# A minibinder on the helical face of an Hpt domain

The binder covers a mostly helical surface of an Hpt domain-containing protein from Micrococcaceae, where a strip of hydrophobic side chains runs between acidic residues and arginines. All structures and binding outcomes here are predictions from a computational model, and none has been measured in an experiment.

Target sequence: MPSGGDEPDGRGVPAPGPDGTGDGQNLPLVDTGVLQDLEDQLGRADLATNFVKDYAALWDQRERRLAVSLADEDCDAALDAVISLRVSSAMVGARRLAGLAQALERAVRKGDLSRGCSVLGQISLHGRATVTELEIDYLRQRA

Starting binder, 65 residues: MSEELRKQVEFVAEKMEEGKTIEEIVQLFKIEFPEAAGLFKNDKELRYLIKAYIRYINILLKRRQ

The two are predicted to dock like this:
Amino acid sequence: MPSGGDEPDGRGVPAPGPDGTGDGQNLPLVDTGVLQDLEDQLGRADLATNFVKDYAALWDQRERRLAVSLADEDCDAALDAVISLRVSSAMVGARRLAGLAQALERAVRKGDLSRGCSVLGQISLHGRATVTELEIDYLRQRA
Amino acid sequence: MSEELRKQVEFVAEKMEEGKTIEEIVQLFKIEFPEAAGLFKNDKELRYLIKAYIRYINILLKRRQ
Repeated sequence: MPSGGDEPDGRGVPAPGPDGTGDGQNLPLVDTGVLQDLEDQLGRADLATNFVKDYAALWDQRERRLAVSLADEDCDAALDAVISLRVSSAMVGARRLAGLAQALERAVRKGDLSRGCSVLGQISLHGRATVTELEIDYLRQRA
Repeated sequence: MSEELRKQVEFVAEKMEEGKTIEEIVQLFKIEFPEAAGLFKNDKELRYLIKAYIRYINILLKRRQ
């Protein structure tokens, strides 16, 4: 019987591509330090919780706006939607989504619809995971 | 995210308190943050960023009442 697989000697090169190679998959879904900072900046945990609740509640609408705008090849609507996603994701510590939104933003500016659709698929997958993590790990404790 | 994001949001909040319109804020933002503004093809695209910042700031102002 084989004795098992060899472990690689090291991690791959940590060199994020300037054009969004990797599409933010190396980032955590949620950076809890950002959520703590949000609570501290607002001075009221209930305000931070409501902002996070709004972020999670808007997810389906955000995903739909991105999908429709890309299918319609409406670059203006796509940029509006993806910049809104990038900013709101950064504010709640959704670092992976913020990185993926940045990658989609670049693809839309280049007119690269094939890349845009690929990144949207990753946004859909990781966005659902992100909202689930926010609801289970952050909001549940504050309900 | 970070320090640059915070500086940009604080700048936009300051201009809102001064009574500036979104179009005025876009022009002032280009002067204050030329590298960040330079990432956008034109004022229309930059306006989407300023709009996103304004939405966040309005949530904070509303909750402070």

The binder lays its fourth helix along this strip. Near the beginning of that helix, binder K44, E45 and K51 form salt bridges with target D76, R109 and D80, respectively. In the middle, binder Y48, L49, A52 and Y53 cover target L79, I83 and V87. Farther along, binder Y56, I59, L60 and R63 meet a patch made of target L42, L47, F51 and M91.

Each variant is built on the running best and compared with it, beginning with the starting design.

## Along the hydrophobic strip

The variant V9->M/Y53->V is predicted to diminish binding. In the starting design, binder V9 grazes target M91 from the first helix, and binder Y53 rests against target V87. The variant cannot be placed reliably on the target, so its contacts are unknown. Valine has less reach than tyrosine and is less suited to a helix, which may uncover V87, but the longer methionine could also be responsible.

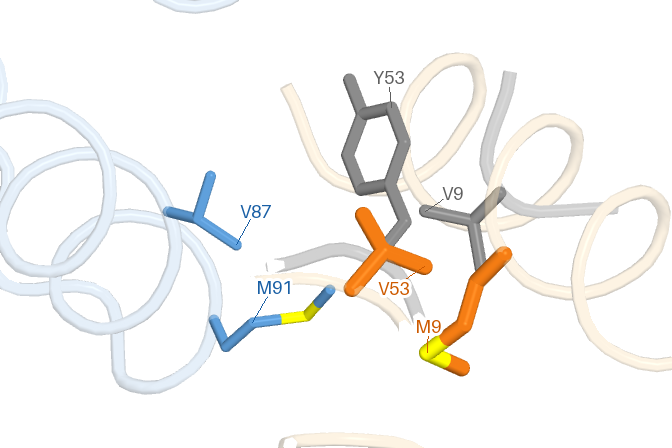
Binder Y53->V and V9->M near target V87 and M91, with old side chains in gray, new ones in orange and target residues in blue. Only one of the repeated predictions is pictured each time, with dashes for its possible hydrogen bonds; the discussion ignores those that don't recur across predictions.

With K44->Y/L49->Q, predicted binding diminishes sharply. Binder K44 originally lies against target D76 and pairs with its charge, while binder L49 covers target I83. Tyrosine cannot keep the salt bridge, and glutamine brings a polar amide to a hydrophobic surface. Either could explain why no dependable arrangement of the complex emerges.

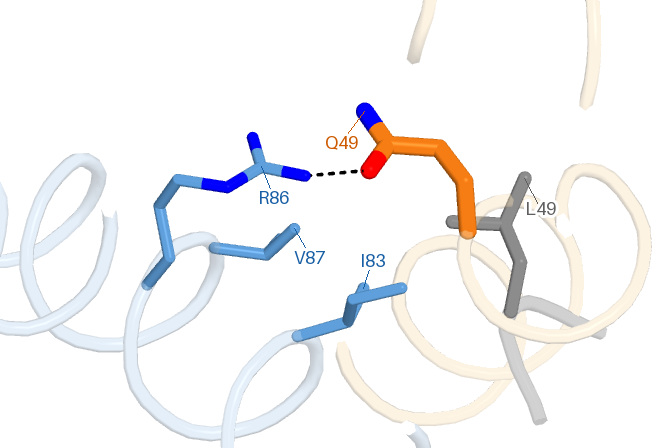
Binder L49->Q with target I83, R86 and V87.

Combining K44->V/Y48->D is expected to diminish binding greatly. The ring of binder Y48 spans target L79, D80 and I83 in the running best. Aspartate would give up that coverage and put a negative charge near D80, while valine forfeits the salt bridge to target D76. The variant's position is uncertain, and the two effects cannot be separated.

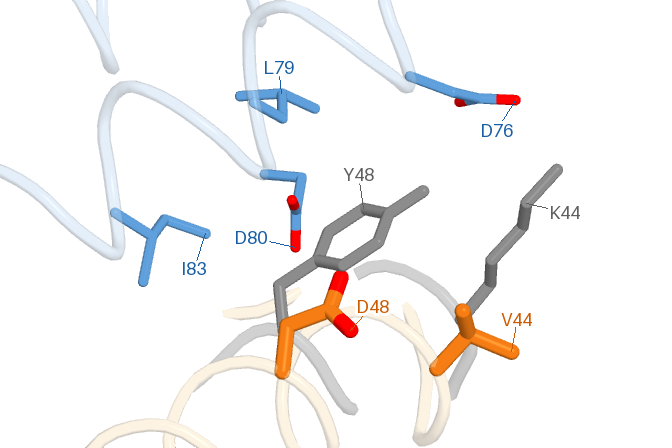
Binder Y48->D and K44->V beside target D76, L79, D80 and I83.

For L39->Y/A52->I, the model predicts greatly diminished binding. Beforehand, binder L39 in the third helix only brushes target R109, and the methyl group of binder A52 sits against target V87. Afterward there is no trustworthy placement. A branched isoleucine might hold the two proteins apart, although this pair does not exclude an effect of the tyrosine.

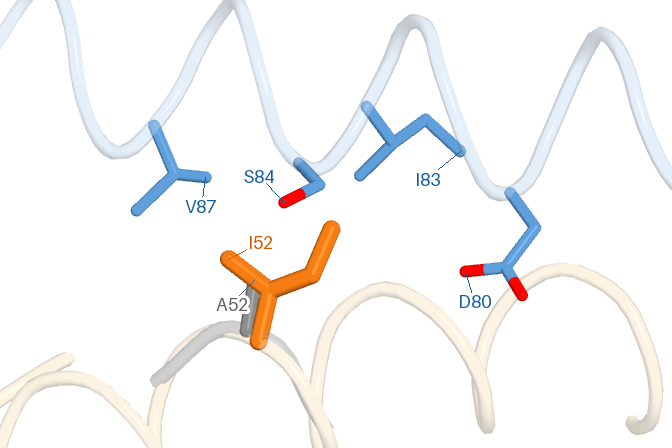
Binder A52->I, overlaid on the earlier design's pose, among target D80, I83, S84 and V87.

E45->I/L60->F is predicted to diminish binding by a wide margin. Binder E45 touches target L79 and forms the salt bridge with R109, while binder L60 meets target L42 at the other end of the strip. The model cannot settle where this variant sits. Loss of the charge pair and a poor fit for the rigid phenyl ring are both plausible causes.

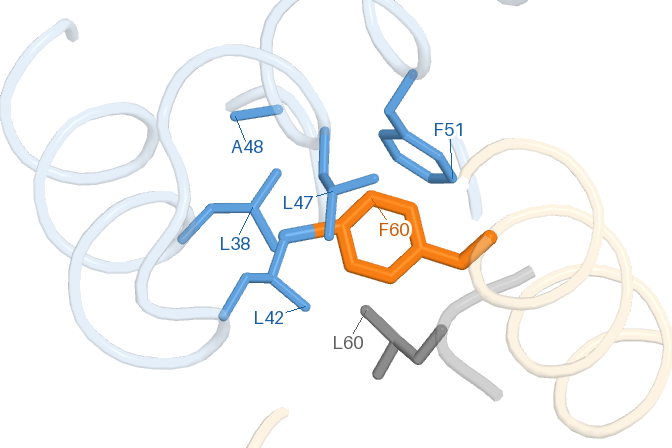
Binder L60->F facing target L38, L42, L47 and F51.

## Around target M91

The pair L5->M/R64->A is predicted to boost binding and becomes the running best. Binder L5 only skims target A90 and M91, whereas the longer, flexible methionine settles against both. Binder R64 has no lasting partner, and its alanine replacement lightly touches target R44 and L47. The gain could come from better hydrophobic contact, from removing a positive charge near R44, or from both.

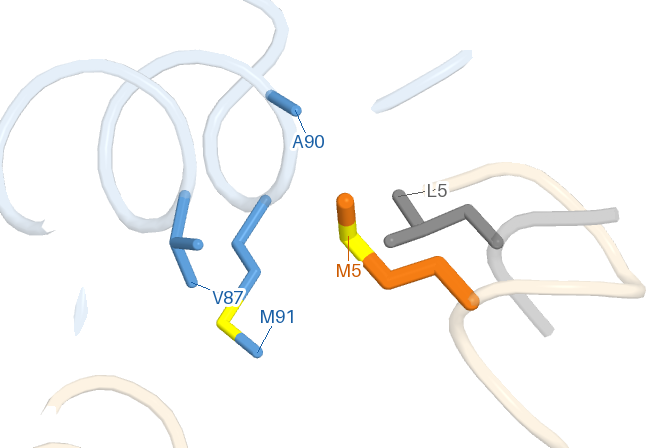
Binder L5->M next to target V87, A90 and M91.

On its own, Y56->Q gives a large boost to predicted binding and is carried forward. Binder Y56 lies against target F51 and M91; glutamine keeps M91 and reaches target S88. Elsewhere, binder L60 gains contact with target L38, and binder R55 moves away from the like charge of target R65. Binder M5 loses its close fit with M91, as does binder K44 with target D76. These scattered shifts suggest that replacing the bulky ring with a slimmer side chain lets the whole helix seat differently.

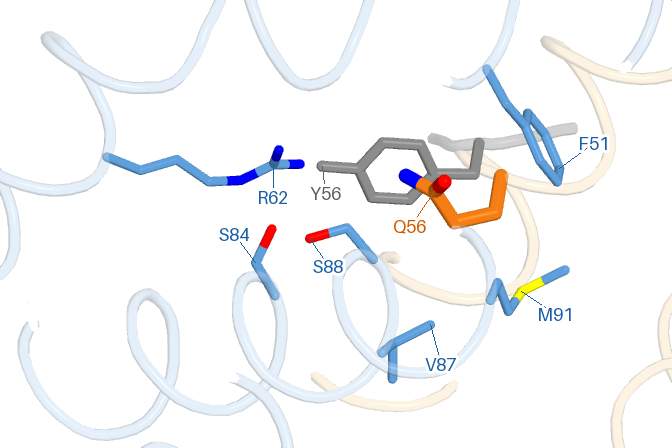
Binder Y56->Q amid target F51, S84, V87, S88 and M91.

M5->G leaves predicted binding about the same, so the running best keeps methionine. Glycine gives up the contact with target A90, while binder M1 picks up target V34 and binder Q56 picks up target V87. Those contacts may compensate, or the side chain at position 5 may matter little once Q56 is present.

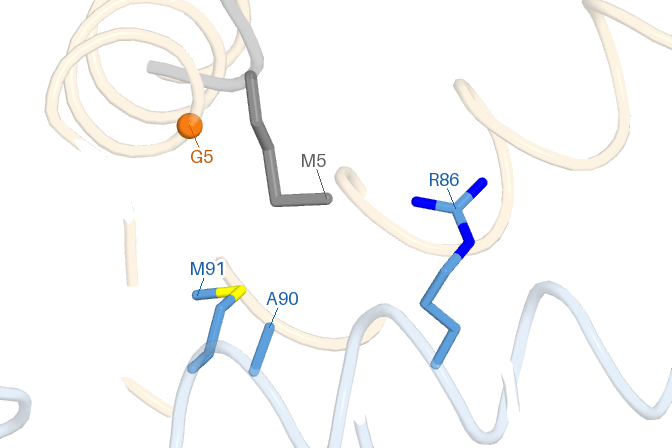
Binder M5->G near target R86, A90 and M91.

## The strip and its charged borders

Modelled binding is essentially unchanged by F40->Q/L60->M, and neither mutation is kept. Binder F40, in a loop, has only glancing contact with target I83, E105 and R109; glutamine makes a hydrogen bond to R109. Binder L60 touches target L38 and F51, whereas methionine lies against target L42, L47 and F51 and makes a backbone hydrogen bond to R44. Methionine preserves the hydrophobic character of the site, and the new hydrogen bonds bring no evident net gain.

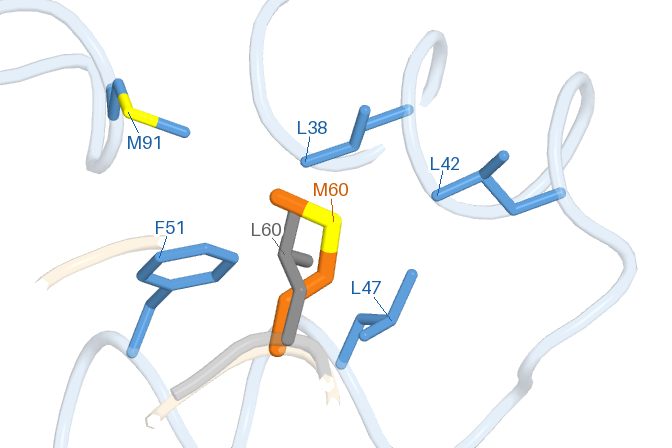
Binder L60->M with target L38, L42, L47 and F51.

The variant F40->Y/A52->F is predicted to diminish binding severely. No reliable complex is available to inspect. Tyrosine adds just a hydroxyl to the lightly engaged binder loop, while phenylalanine puts a whole ring where binder A52 meets target V87. Crowding at position 52 seems the likelier cause, though the pair alone cannot establish it.

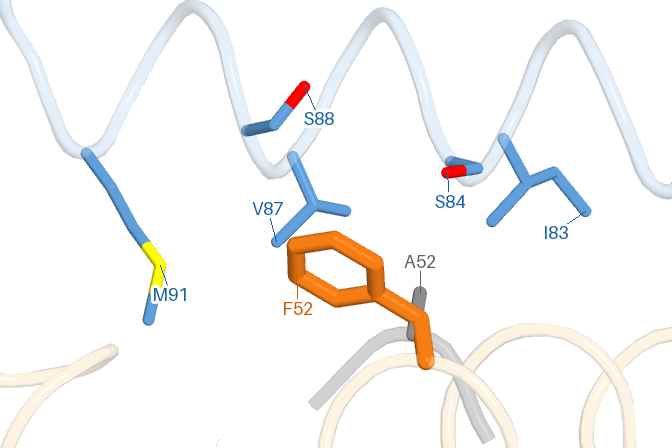
Binder A52->F beside target I83, S84, V87, S88 and M91.

The charge reversal K51->E makes little difference to predicted binding and is not retained. Binder K51 forms a salt bridge with target D80, and glutamate instead puts two negative charges close together. Binder L60 also loses target L38, while binder R55 moves away from target R62. Relief of that repulsion may offset the losses, or the salt bridge may be worth little, as is common where water screens the charges.

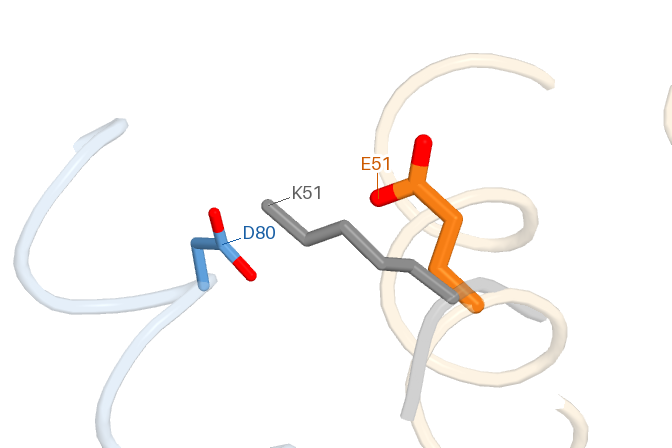
Binder K51->E opposite target D80.

With K51->N, computed binding again holds steady, and the running best stays as it is. Asparagine loses the salt bridge to target D80 and finds no regular partner. Together with the charge reversal, this suggests that the interface does not depend on a positive charge at binder position 51.

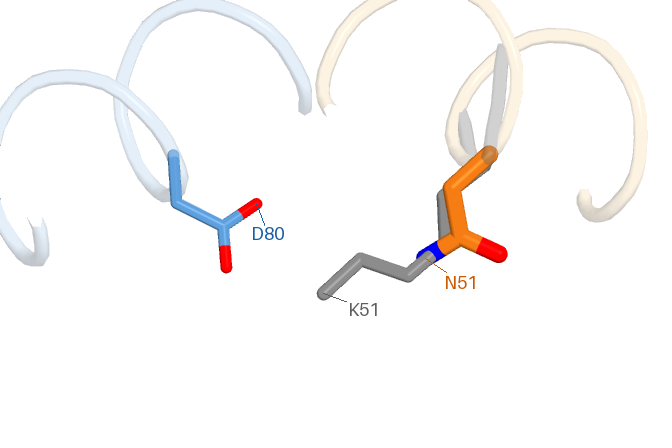
Binder K51->N and target D80.

K51->N/L60->E is predicted to diminish binding strongly. Binder N51 again lacks a partner, but because that mutation is tolerated alone, the drop points to L60->E. Glutamate still touches target F51 but loses L38, and binder R55 moves away from target R62. Since the L38 contact also disappears harmlessly with K51->E, the likelier cost is that of placing a charged carboxylate on a hydrophobic patch.

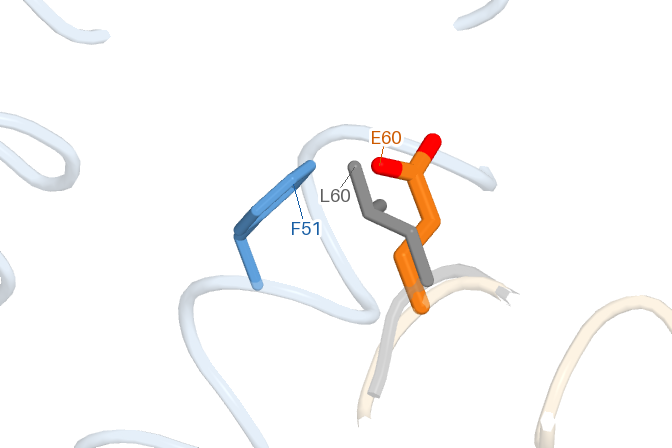
Binder L60->E near target F51, with the old binder overlaid on the new pose.

Taken alone, F40->Y has no appreciable effect on predicted binding and is not adopted. Where phenylalanine only grazes the target, tyrosine makes a hydrogen bond to target R86 and leans on R109; binder M5 also gains target V87. These added contacts do not translate into a benefit. The tolerance for tyrosine does, however, implicate A52->F in the earlier F40->Y/A52->F result.

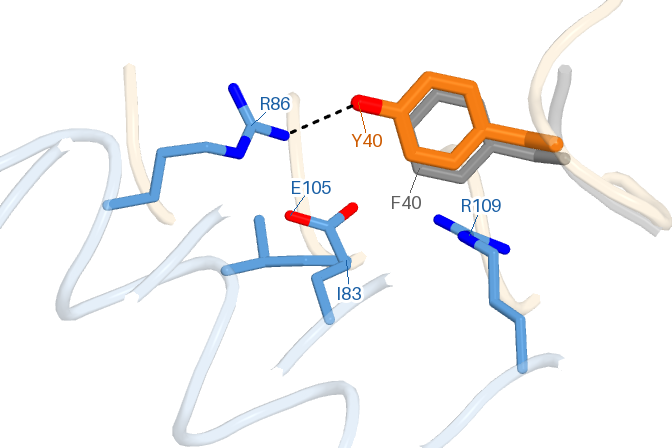
Binder F40->Y among target I83, R86, E105 and R109.

Predicted binding stays roughly level with I59->H, so isoleucine remains. Binder I59 lies against target N50, F51 and D54. Histidine keeps F51 and forms a hydrogen bond to D54, while binder R55 exchanges one positive neighbor, target R62, for another, R65. This site borders both hydrophobic and polar surface, which may be why either side chain serves.

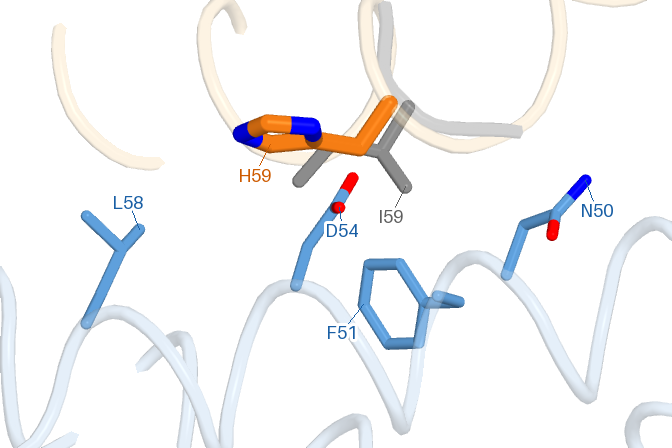
Binder I59->H with target N50, F51, D54 and L58.

The single mutation A52->I is predicted to diminish binding drastically. Alanine fits against target V87, whereas the isoleucine variant has no well-defined position on the target. This mutation is therefore enough to cause a large loss without its earlier companion, L39->Y. The isoleucine and phenylalanine results both suggest that the binder helix passes too close to the target here to admit a large side chain, even a hydrophobic one.

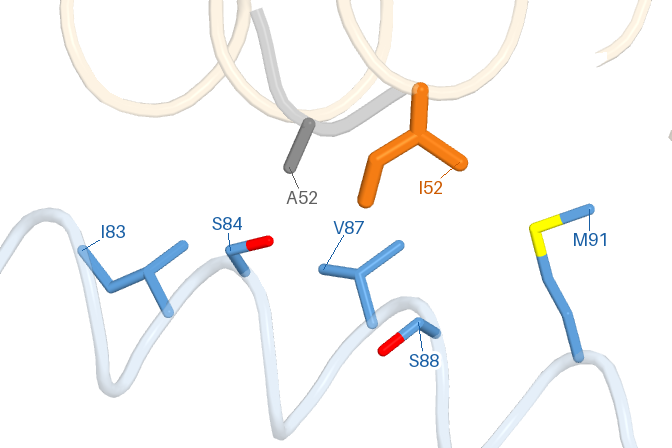
Binder A52->I facing target I83, S84, V87, S88 and M91.

## Around target D54

With K51->L/R55->V, expected binding is greatly diminished. In the running best, binder K51 pairs with target D80, and binder R55 pairs with target D54 despite lying near target R62. The variant can form neither salt bridge, and its placement is unresolved. The earlier tolerance at position 51 casts suspicion on R55->V, which also introduces a poor helix former. Neither mutation is tested alone, however, so leucine or the combination could be responsible.

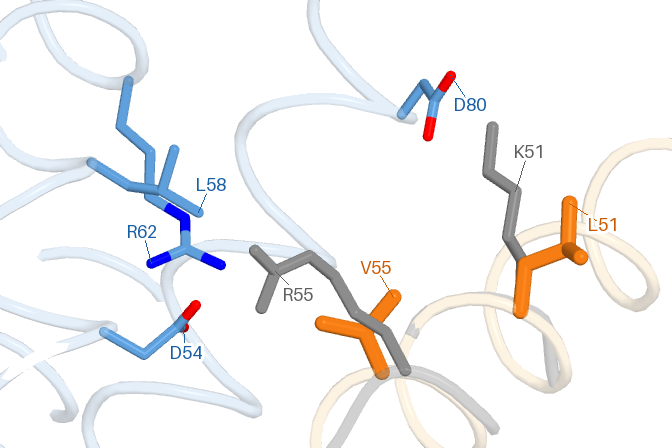
Binder R55->V and K51->L, overlaid on the earlier design's pose, near target D54, L58, R62 and D80.

R63->H is predicted to boost binding and joins the running best. Binder R63 makes only faint contact with target D46, L47 and N50. The more compact histidine nestles against target N50 and D54 and forms a hydrogen bond to D54. Binder L60 shifts from target L38 to L47, binder V9 loses target M91, and binder R55 comes near target R65. A ring that fits this polar border, in place of a long and mobile arginine, plausibly outweighs the less favorable shifts.

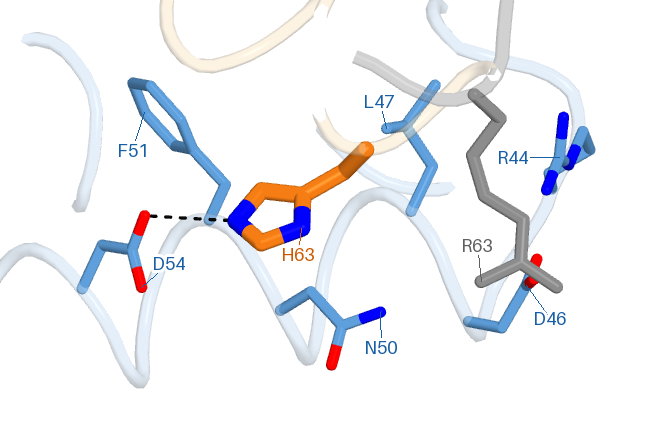
Binder R63->H beside target D46, L47, N50, F51 and D54.

## The interface as a whole

The overall best design carries L5->M/Y56->Q/R63->H/R64->A and is predicted to bind far better than the starting design.

Final sequence: MSEEMRKQVEFVAEKMEEGKTIEEIVQLFKIEFPEAAGLFKNDKELRYLIKAYIRQINILLKHAQ

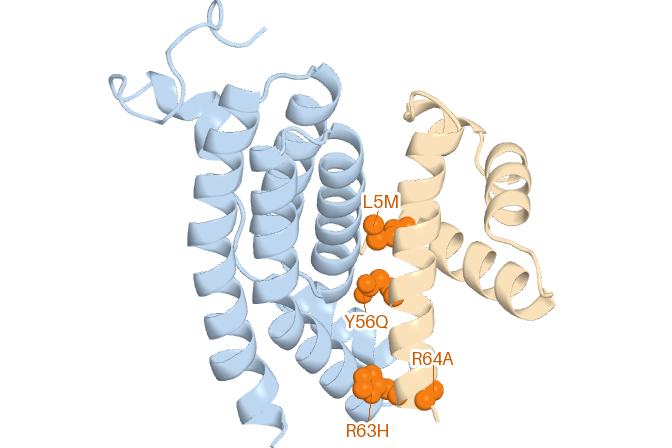
The whole final complex, with the target in pale blue, the binder in pale orange and the side chains that differ from the start as orange spheres.

The predictions favor a helix lying close along the target's hydrophobic strip. At its center they favor a small residue, alanine, at binder position 52 against target V87. Around it, binder Y48, L49 and Y53 cover target L79, I83 and V87, while binder K44 and E45 pair with target D76 and R109, and binder R55 makes a hydrogen bond to target S84. These surrounding residues seem worth preserving, although each is changed only alongside another mutation.

Farther along, the predictions prefer glutamine to tyrosine at binder position 56, against target F51, S88 and M91. They favor a flexible hydrophobic side chain, leucine or perhaps methionine, at position 60, and histidine over arginine at position 63, within hydrogen-bonding reach of target D54. Binder M5 and A64 are favored as a pair, with their separate contributions unresolved.

Binder positions 5, 40, 51 and 59 accept some variety, and extra hydrogen bonds at 40 and 59 bring no predicted advantage. The clearest things to avoid, according to the predictions, are bulk at position 52 and a negative charge at position 60.